The target is a response regulator receiver protein from Desulfarculaceae.

Target sequence: MYKVLLSTLRPQDLAGLAAGLEKDGRALLAWAQDEPETLTLAQELSPQLVVIDGRGREKQALGLVSKLLMVNAMINTAVVTAVDEEEFHETGEGLGILMPLSPAAGDEAAKALMDKLASVAGPPPA

Starting minibinder sequence: SRARDEFLAKSFIKKVIYVIGGAGDVEEFREKVKKDRDFYEEAKKFIERQLELLRKADPAVYEIVKRIFDDVLNN

Predicted starting complex, target first:
Amino acid sequence: MYKVLLSTLRPQDLAGLAAGLEKDGRALLAWAQDEPETLTLAQELSPQLVVIDGRGREKQALGLVSKLLMVNAMINTAVVTAVDEEEFHETGEGLGILMPLSPAAGDEAAKALMDKLASVAGPPPA
Amino acid sequence: SRARDEFLAKSFIKKVIYVIGGAGDVEEFREKVKKDRDFYEEAKKFIERQLELLRKADPAVYEIVKRIFDDVLNN
């Protein structure tokens, strides 16, 4: 299964995505509630994916992606945001963010996210 | 497969050069390391650390990435 770390100040805000990931069945979930915990768990778990809740904190989310890549450039990321600004998308492309996610992300977004991860990371570890 | 390994190597390199140097491609990154000795030293340390992690995780992709970064850093 893929190790997927969900990074959010409010876990309830990602409940729909988390339920969708559990239903999809390819992800083993871990949670972090702030940036220091996210970076610590990224080092300890070596997740294939970190999902960052960036709603209302988009610049901070991009900064966290950059810090995650400084830890391990093999880590993939996705950012939850309601913002559709070209500058955010251009910076995200350079940092290799797999896709943005809607705050309303659920089952379909979870499946799309896991399909995207599989395309760049290969099969999950045994 | 070799094609998959090359795709993953290119993806990894793109992330590394962007995060440490803001470079959009290898040639832009090469020019930055040639122009700035302090940046070269910082980038080299970062790249060596990333290569160590990659070697443990995926030796085939590591061999491709190492060859490219050896070329960039030594030429």
């Amino acid at each position: 299964m893929y190790k997927v770390l969900l990074s959010t100040l409010r876990p309830q805000d990602l409940a729909g995505l988390a339920a969708g990931l559990e239903k999809d069945g390819r992800a083993l979930l871990a949670w972090a509630q702030d940036e220091p915990e996210t970076l610590t768990l990224a080092q300890e778990l070596s997740p294939q994916l970190v999902v960052i809740d960036g709603r209302g904190r988009e610049k901070q989310a991009l900064g966290l992606v950059s810090k995650l890549l400084m830890v391990n450039a093999m880590i993939n990321t996705a950012v939850v945001t309601a913002v559709d600004e070209e500058e955010f998308h251009e910076t995200g492309e350079g940092l290799g963010i797999l896709m943005p996610l809607s705050p309303a992300a659920g089952d379909e977004a979870a499946k799309a996210l896991m399909d995207k991860l599989a395309s760049v990371a290969g099969p999950p570890p045994a | 497969s070799r094609a998959r390994d090359e795709f993953l190597a290119k993806s990894f390199i793109k992330k590394v050069i962007y995060v440490i140097g803001g470079a959009g491609d290898v040639e832009e990154f090469r020019e930055k390391v040639k122009k700035d000795r302090d940046f070269y030293e910082e980038a080299k340390k970062f790249i060596e650390r990333q290569l160590e992690l990659l070697r443990k995780a995926d030796p085939a992709v590591y061999e491709i990435v190492k060859r490219i970064f050896d070329d960039v850093l030594n030429n």

All structures and effects described here are computed predictions, and none has been confirmed by experiment.

## Mutant 1: S11H

S11H replaces Ser11 in the binder's first helix, a residue with no consistent target contact. The predicted interaction gains strength over the starting design, and this mutant becomes the working design. His11 hydrogen-bonds to target Asn76 and rests against Gly96 and Val120, while binder Lys15 also gains a hydrogen bond to Asn76. The imidazole ring probably spans a gap that serine is too short to cross.

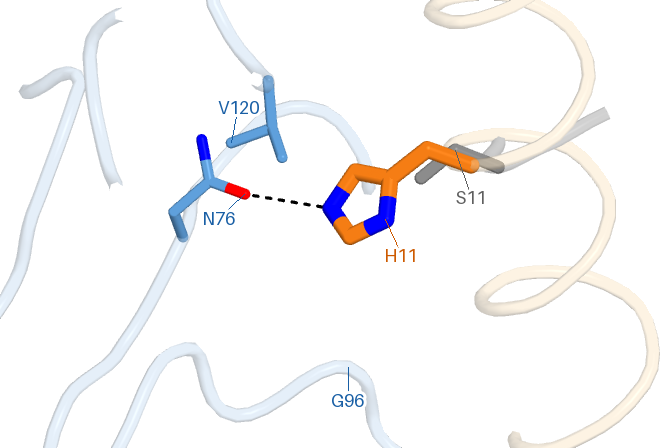
S11H beside target Asn76, Gly96 and Val120, with the old side chain in gray, the new one in orange and target residues in blue. Dashes in these pictures mark polar contacts in a single prediction; a bond that most other predictions lack is treated as absent in the text.

## Mutant 2: F46M+L54F

F46M+L54F alters the binder's third helix, where Phe46 touches target Met70 and Leu54 touches target Met74. The likely effect is that binding gets much weaker, and the pair is dropped. Each new side chain meets the same methionine as its predecessor, so the contacts do not explain the loss. Hydrophobic character alone appears insufficient at one or both positions.

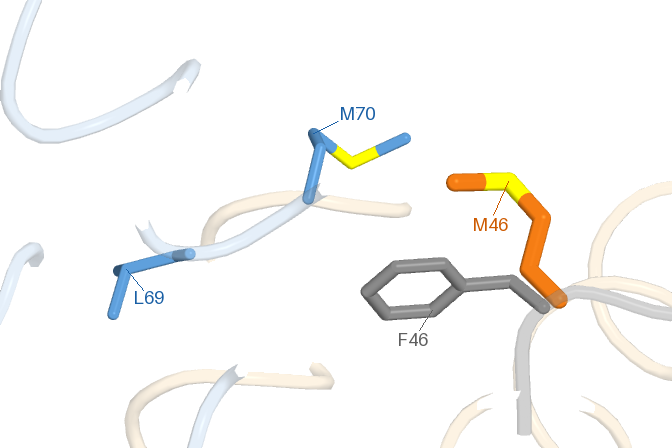
F46M with target Leu69 and Met70.

## Mutant 3: F12W

F12W enlarges the binder ring that lies against target Ala73 and Met74. Predicted binding is down, and the working design keeps Phe12. Trp12 touches the same two residues, which leaves the decline without a clear cause. The bulkier indole may fit less comfortably in this sequence background.

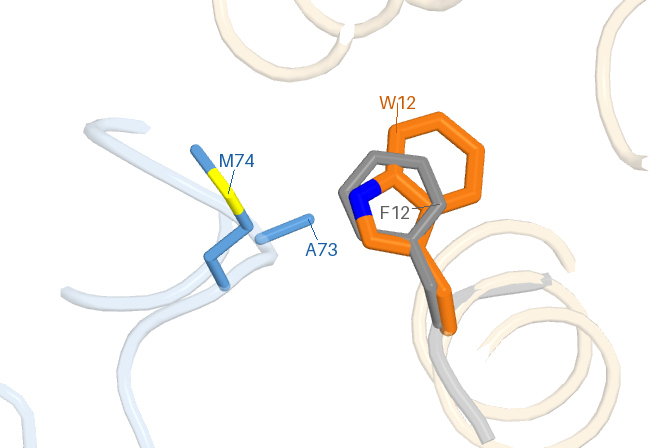
F12W with target Ala73 and Met74.

## Mutant 4: A57I

A57I puts a branched side chain in place of binder Ala57, whose methyl group contacts target Met74. The modelled interaction loses a great deal of strength against the working design, so alanine stays. The mutant cannot be placed reliably on the target, and its contacts are unknown. One possibility is that isoleucine exceeds the space available beside Met74.

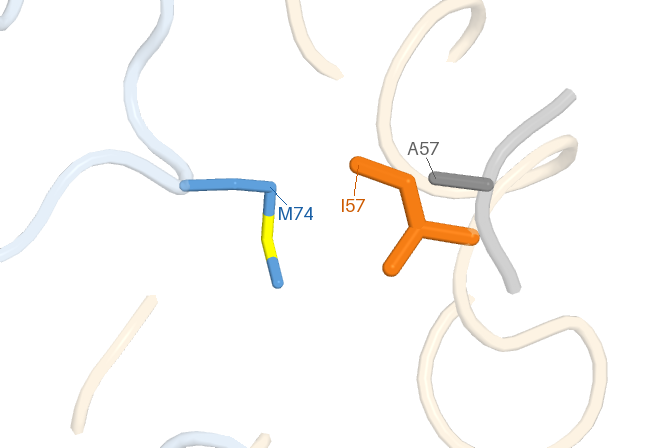
A57I with target Met74.

## Mutant 5: F46W+L54E

F46W+L54E changes binder Phe46 and Leu54, which contact target Met70 and Met74, respectively. Binding is expected to get much weaker, and neither mutation is kept. Trp46 lies against target Met70 and Ala73 and hydrogen-bonds to the Met70 backbone, but Glu54 finds no lasting partner. Binder His11 loses its bond to target Asn76, and both it and Leu8 lose contact with target Val120. A carboxylate is plausibly a poor match for Met74, although the larger ring may also shift the binder.

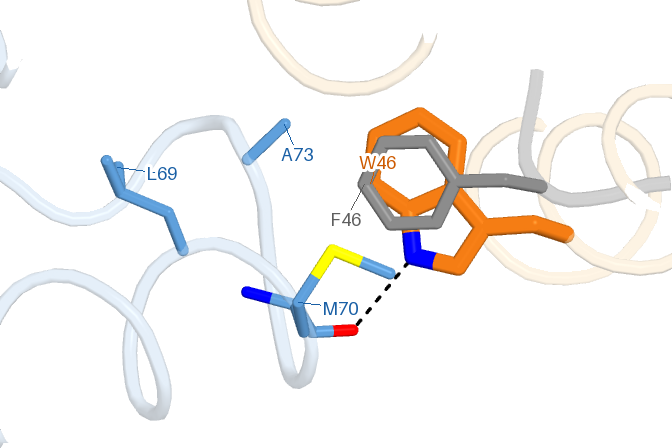
F46W with target Leu69, Met70 and Ala73.

## Mutant 6: L53N+L54Y+A57V

L53N+L54Y+A57V replaces binder Leu53, which touches target Asn72, along with Leu54 and Ala57, which both touch target Met74. Predicted binding is essentially flat, and the working design is unchanged. Tyr54 and Val57 maintain the Met74 contacts, whereas Asn53 only grazes target Val71, Asn72 and Met74. Position 57 thus seems to accept modest enlargement in this combination, though the three effects could offset one another.

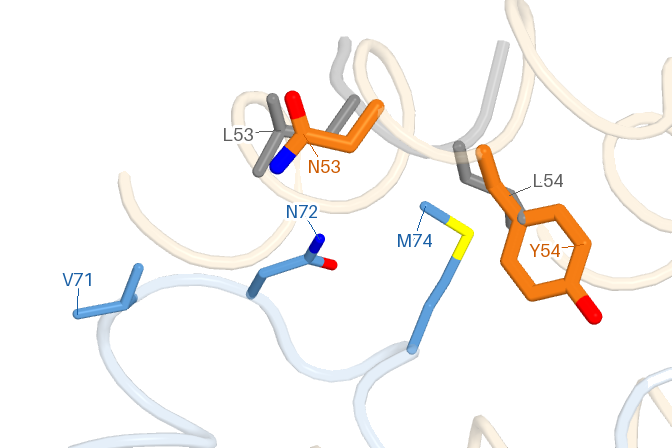
L53N and L54Y with target Val71, Asn72 and Met74.

## Mutant 7: R4F+V16L+Q50R

R4F+V16L+Q50R changes binder Arg4, which brushes target Gly122 and Pro123, binder Val16, which brushes target Ala73, and binder Gln50, which hydrogen-bonds to the target backbone at Met70 and Ala73. The computed interaction loses considerable strength, and the set is discarded. No dependable bound arrangement emerges. Loss of the glutamine's hydrogen bonds is a reasonable suspect, but the other two mutations may contribute.

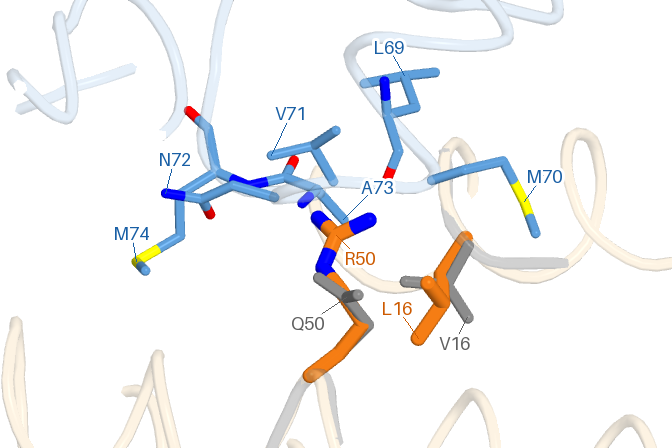
Q50R and V16L, laid onto the earlier design's pose, with target residues Leu69 through Met74.

## Mutant 8: L8E+G24K

L8E+G24K introduces charges at binder Leu8, which contacts target Val120, and binder Gly24, a loop residue without a regular target partner. The likely effect is that binding gets much stronger, and both mutations enter the working design. Glu8 lies along target Val120 and Ala121 and hydrogen-bonds to the Gly122 backbone, while binder Phe7 picks up target Ser119. Lys24 makes no stable contact, so the wider reach of Glu8 is the likelier cause, although it is not tested alone.

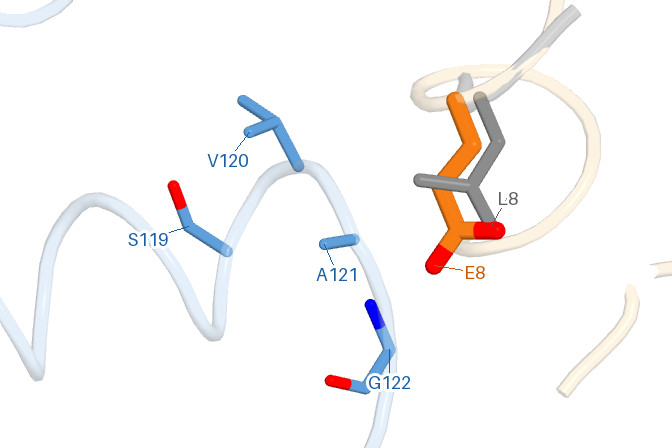
L8E with target Ser119, Val120, Ala121 and Gly122.

## Mutant 9: R4F+L53A

R4F+L53A replaces binder Arg4, now resting on target Gly122, and binder Leu53, which contacts target Asn72. Predicted binding is sharply down, and the pair is not retained. Phe4 spreads across target Ser119 through Gly122, but binder Glu8 loses its bond to Gly122, and Ala53 gives up Asn72 for a marginal contact with Met74. The new ring may crowd Glu8, or alanine may be too short at position 53. A broader footprint for one residue need not improve the whole interface.

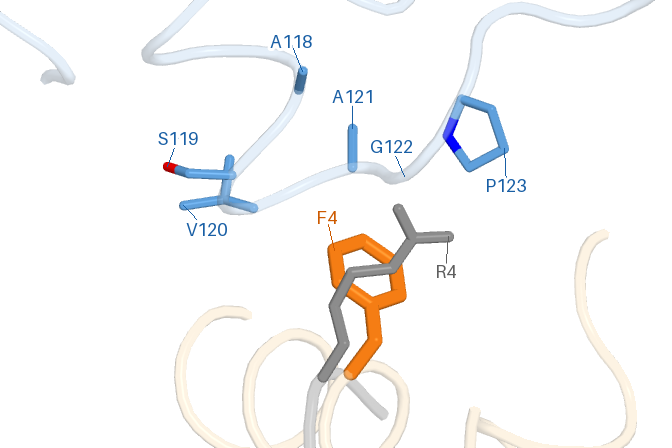
R4F with target residues Ala118 through Pro123.

## Mutant 10: H11M+I20M

H11M+I20M substitutes binder His11, the partner of target Asn76, Gly96 and Val120, and binder Ile20, which skims target Met70. The modelled interaction loses much of its strength, so both residues stay as they were. Neither new methionine engages the target consistently. Binder Lys15 and Glu8 also lose their hydrogen bonds to target Asn76 and Gly122, respectively. Together with S11H, this suggests that the polar ring helps organize nearby contacts in a way that a flexible nonpolar chain cannot.

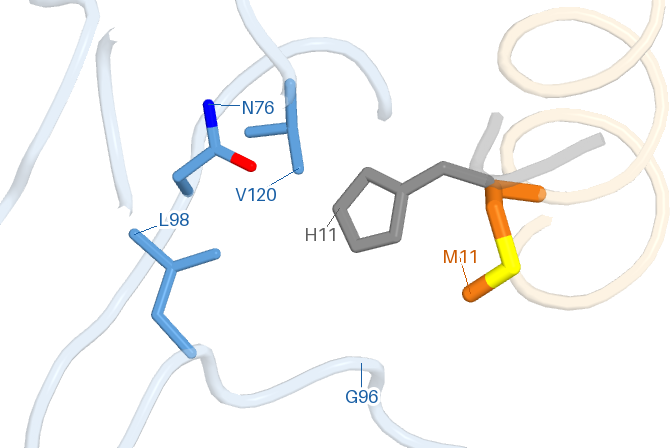
H11M with target Asn76, Gly96, Leu98 and Val120.

## Mutant 11: R4E+K35A

R4E+K35A reverses the charge of binder Arg4, next to target Gly122, and shortens Lys35 in the binder's second helix, which has no persistent target contact. Binding is expected to get neither stronger nor weaker, and the mutations are not adopted. Neither Glu4 nor Ala35 settles against the target, suggesting that the Arg4 contact is dispensable here.

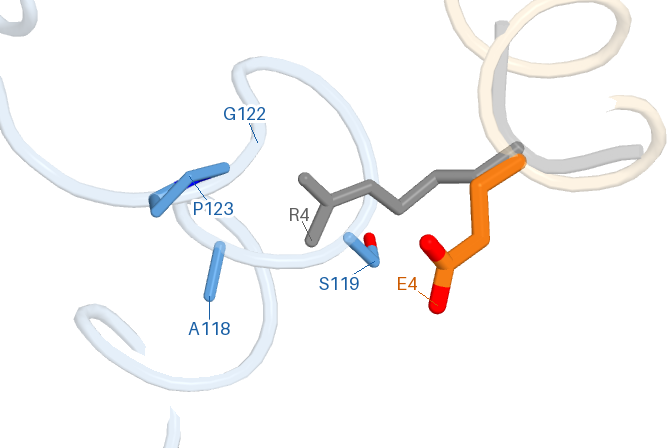
R4E with target Ala118, Ser119, Gly122 and Pro123.

## Mutant 12: E8W+F12L+F46V

E8W+F12L+F46V changes three binder residues: Glu8 on target Val120 through Gly122, Phe12 on target Ala73 and Met74, and Phe46 on target Met70. Computed binding is far down, and the working design stands. Trp8 touches target Met74, Asn76 and Val120 but leaves Ala121 and Gly122, and binder His11 loses Val120. Leu12 and Val46 keep the old partners with smaller side chains. Both the redirected position 8 and thinner coverage of the methionines could contribute.

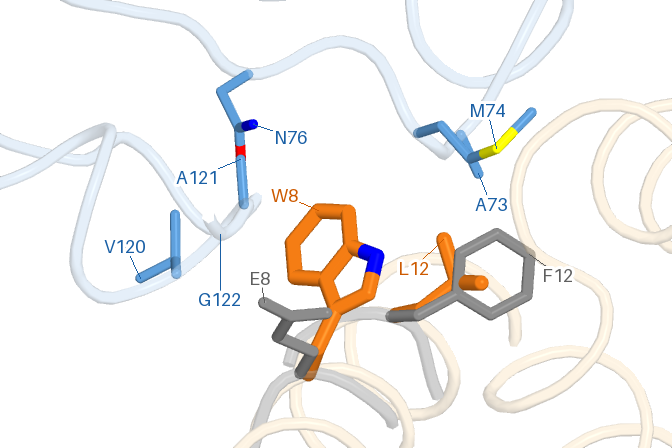
E8W and F12L with target Ala73, Met74, Asn76 and Val120 through Gly122.

## Mutant 13: E8R+F12W+L53M

E8R+F12W+L53M replaces binder Glu8, which spans target Val120 through Gly122, binder Phe12, which covers target Ala73 and Met74, and binder Leu53, which meets target Asn72. The predicted interaction gains strength over the working design, and all three mutations are carried forward.

The new residues keep the same partners, although Arg8 lies against Gly122 without the hydrogen bond. Binder Lys15 adds a contact with target Leu95, and binder Gln50 recovers a bond to the target Met70 backbone. Because F12W alone is unfavorable in the earlier background, either its effect depends on its neighbors or the other mutations outweigh its cost.

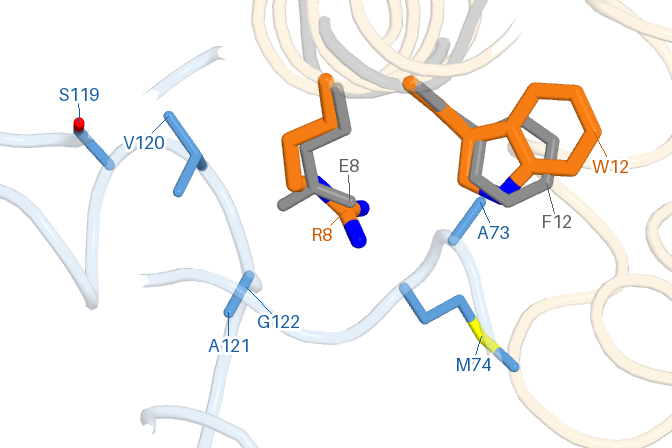
E8R and F12W with target Ala73, Met74 and Ser119 through Gly122.

## Mutant 14: F46E+M53E

F46E+M53E places carboxylates at binder Phe46, beside target Met70, and binder Met53, beside target Asn72. The likely effect is that binding gets weaker, and the pair is set aside. Glu46 still touches Met70, but Glu53 leaves Asn72 and only brushes Met74. Binder Val19 also loses target Leu95. The cost of stripping water from charged groups near the methionines may explain the decline.

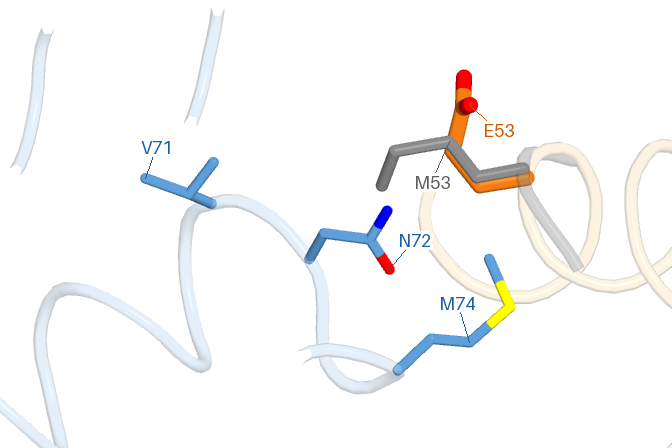
M53E with target Val71, Asn72 and Met74.

## Mutant 15: R8L

R8L restores the original leucine in place of binder Arg8, which runs along target Val120, Ala121 and Gly122. Predicted binding is steeply down, so arginine remains. Leu8 reaches only Val120. This single mutation isolates position 8 and suggests that a polar-tipped side chain extending to Ala121 and Gly122 is valuable. Since glutamate also covers that stretch, reach may matter more than the sign of the charge.

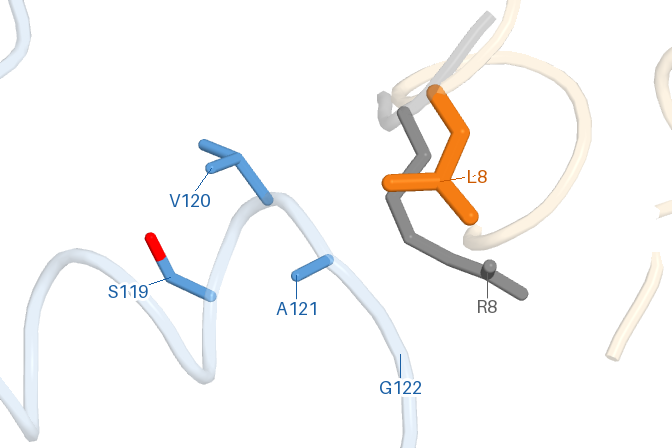
R8L with target Ser119, Val120, Ala121 and Gly122.

## Mutant 16: V19G+L54P

V19G+L54P alters binder Val19, nestled among target Ser66, Leu69, Met70 and Leu95, and binder Leu54, which contacts target Met74. The computed interaction is far weaker than that of the working design, and both mutations are dropped. Gly19 makes only faint contact with Leu69 and Met70, while Pro54 still meets Met74. A new salt bridge from binder Lys14 to target Glu93 does not compensate. Lost hydrophobic packing is a probable cause, and both glycine and proline tend to destabilize helices.

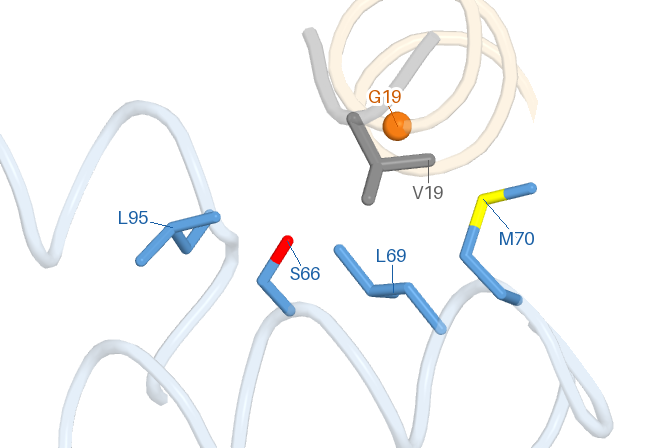
V19G with target Ser66, Leu69, Met70 and Leu95.

## Mutant 17: W12Y

W12Y exchanges binder Trp12, on target Ala73 and Met74, for a smaller aromatic residue. Binding is expected to stay about the same, and the working design keeps tryptophan. Tyr12 covers the same two residues, so the indole does not appear essential.

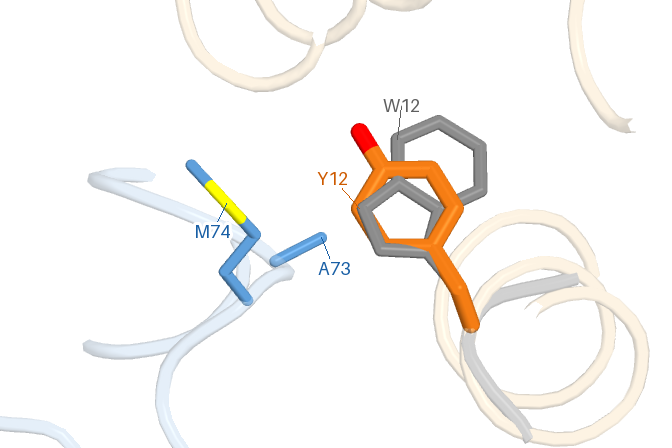
W12Y with target Ala73 and Met74.

## The final design and what the predictions favor

The best design is mutant 13, which carries L8R+S11H+F12W+G24K+L53M relative to the start. It is predicted to bind far more strongly than the starting design, and its interface is modelled with confidence.

Final sequence: SRARDEFRAKHWIKKVIYVIGGAKDVEEFREKVKKDRDFYEEAKKFIERQLEMLRKADPAVYEIVKRIFDDVLNN

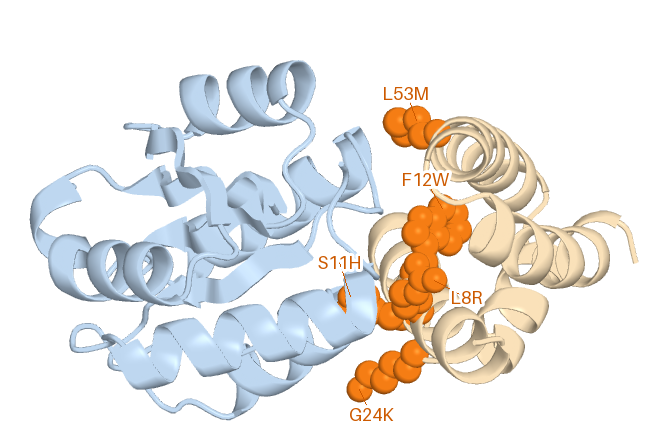
The final complex, with the target in pale blue, the binder in pale orange and the side chains that differ from the start as orange spheres.

The predictions favor an interface carried by the binder's first and third helices. Single mutations give the clearest support to histidine at position 11, bonded to target Asn76, and to arginine at position 8, stretched along target Val120 through Gly122, where glutamate also appears suitable. Binder position 12 accommodates an aromatic ring over target Ala73 and Met74, with the preferred ring possibly depending on its neighbors. Binder Val19 supplies compact hydrophobic packing. Binder Lys15 bonds to target Asn76 and the Ala73 and Ile75 backbone, and binder Tyr18 covers target Thr91, Gly94 and Leu95, though neither position is tested by mutation.

On the binder's third helix, the predictions favor keeping Phe46 against target Met70 and Gln50 bonded to the target backbone. They also favor methionine or leucine at position 53 beside target Asn72, and leucine or perhaps tyrosine at position 54 against target Met74. These preferences all rest on combined mutations. Position 57 is best kept small, since isoleucine alone is very costly and valine is tolerated in one combination.

The changes to avoid are those that accompany weaker predicted binding: leucine or tryptophan at binder position 8, methionine at 11, phenylalanine at 4, arginine at 50, acidic residues facing the target's Met70 and Met74, and glycine or proline within the contacting helices.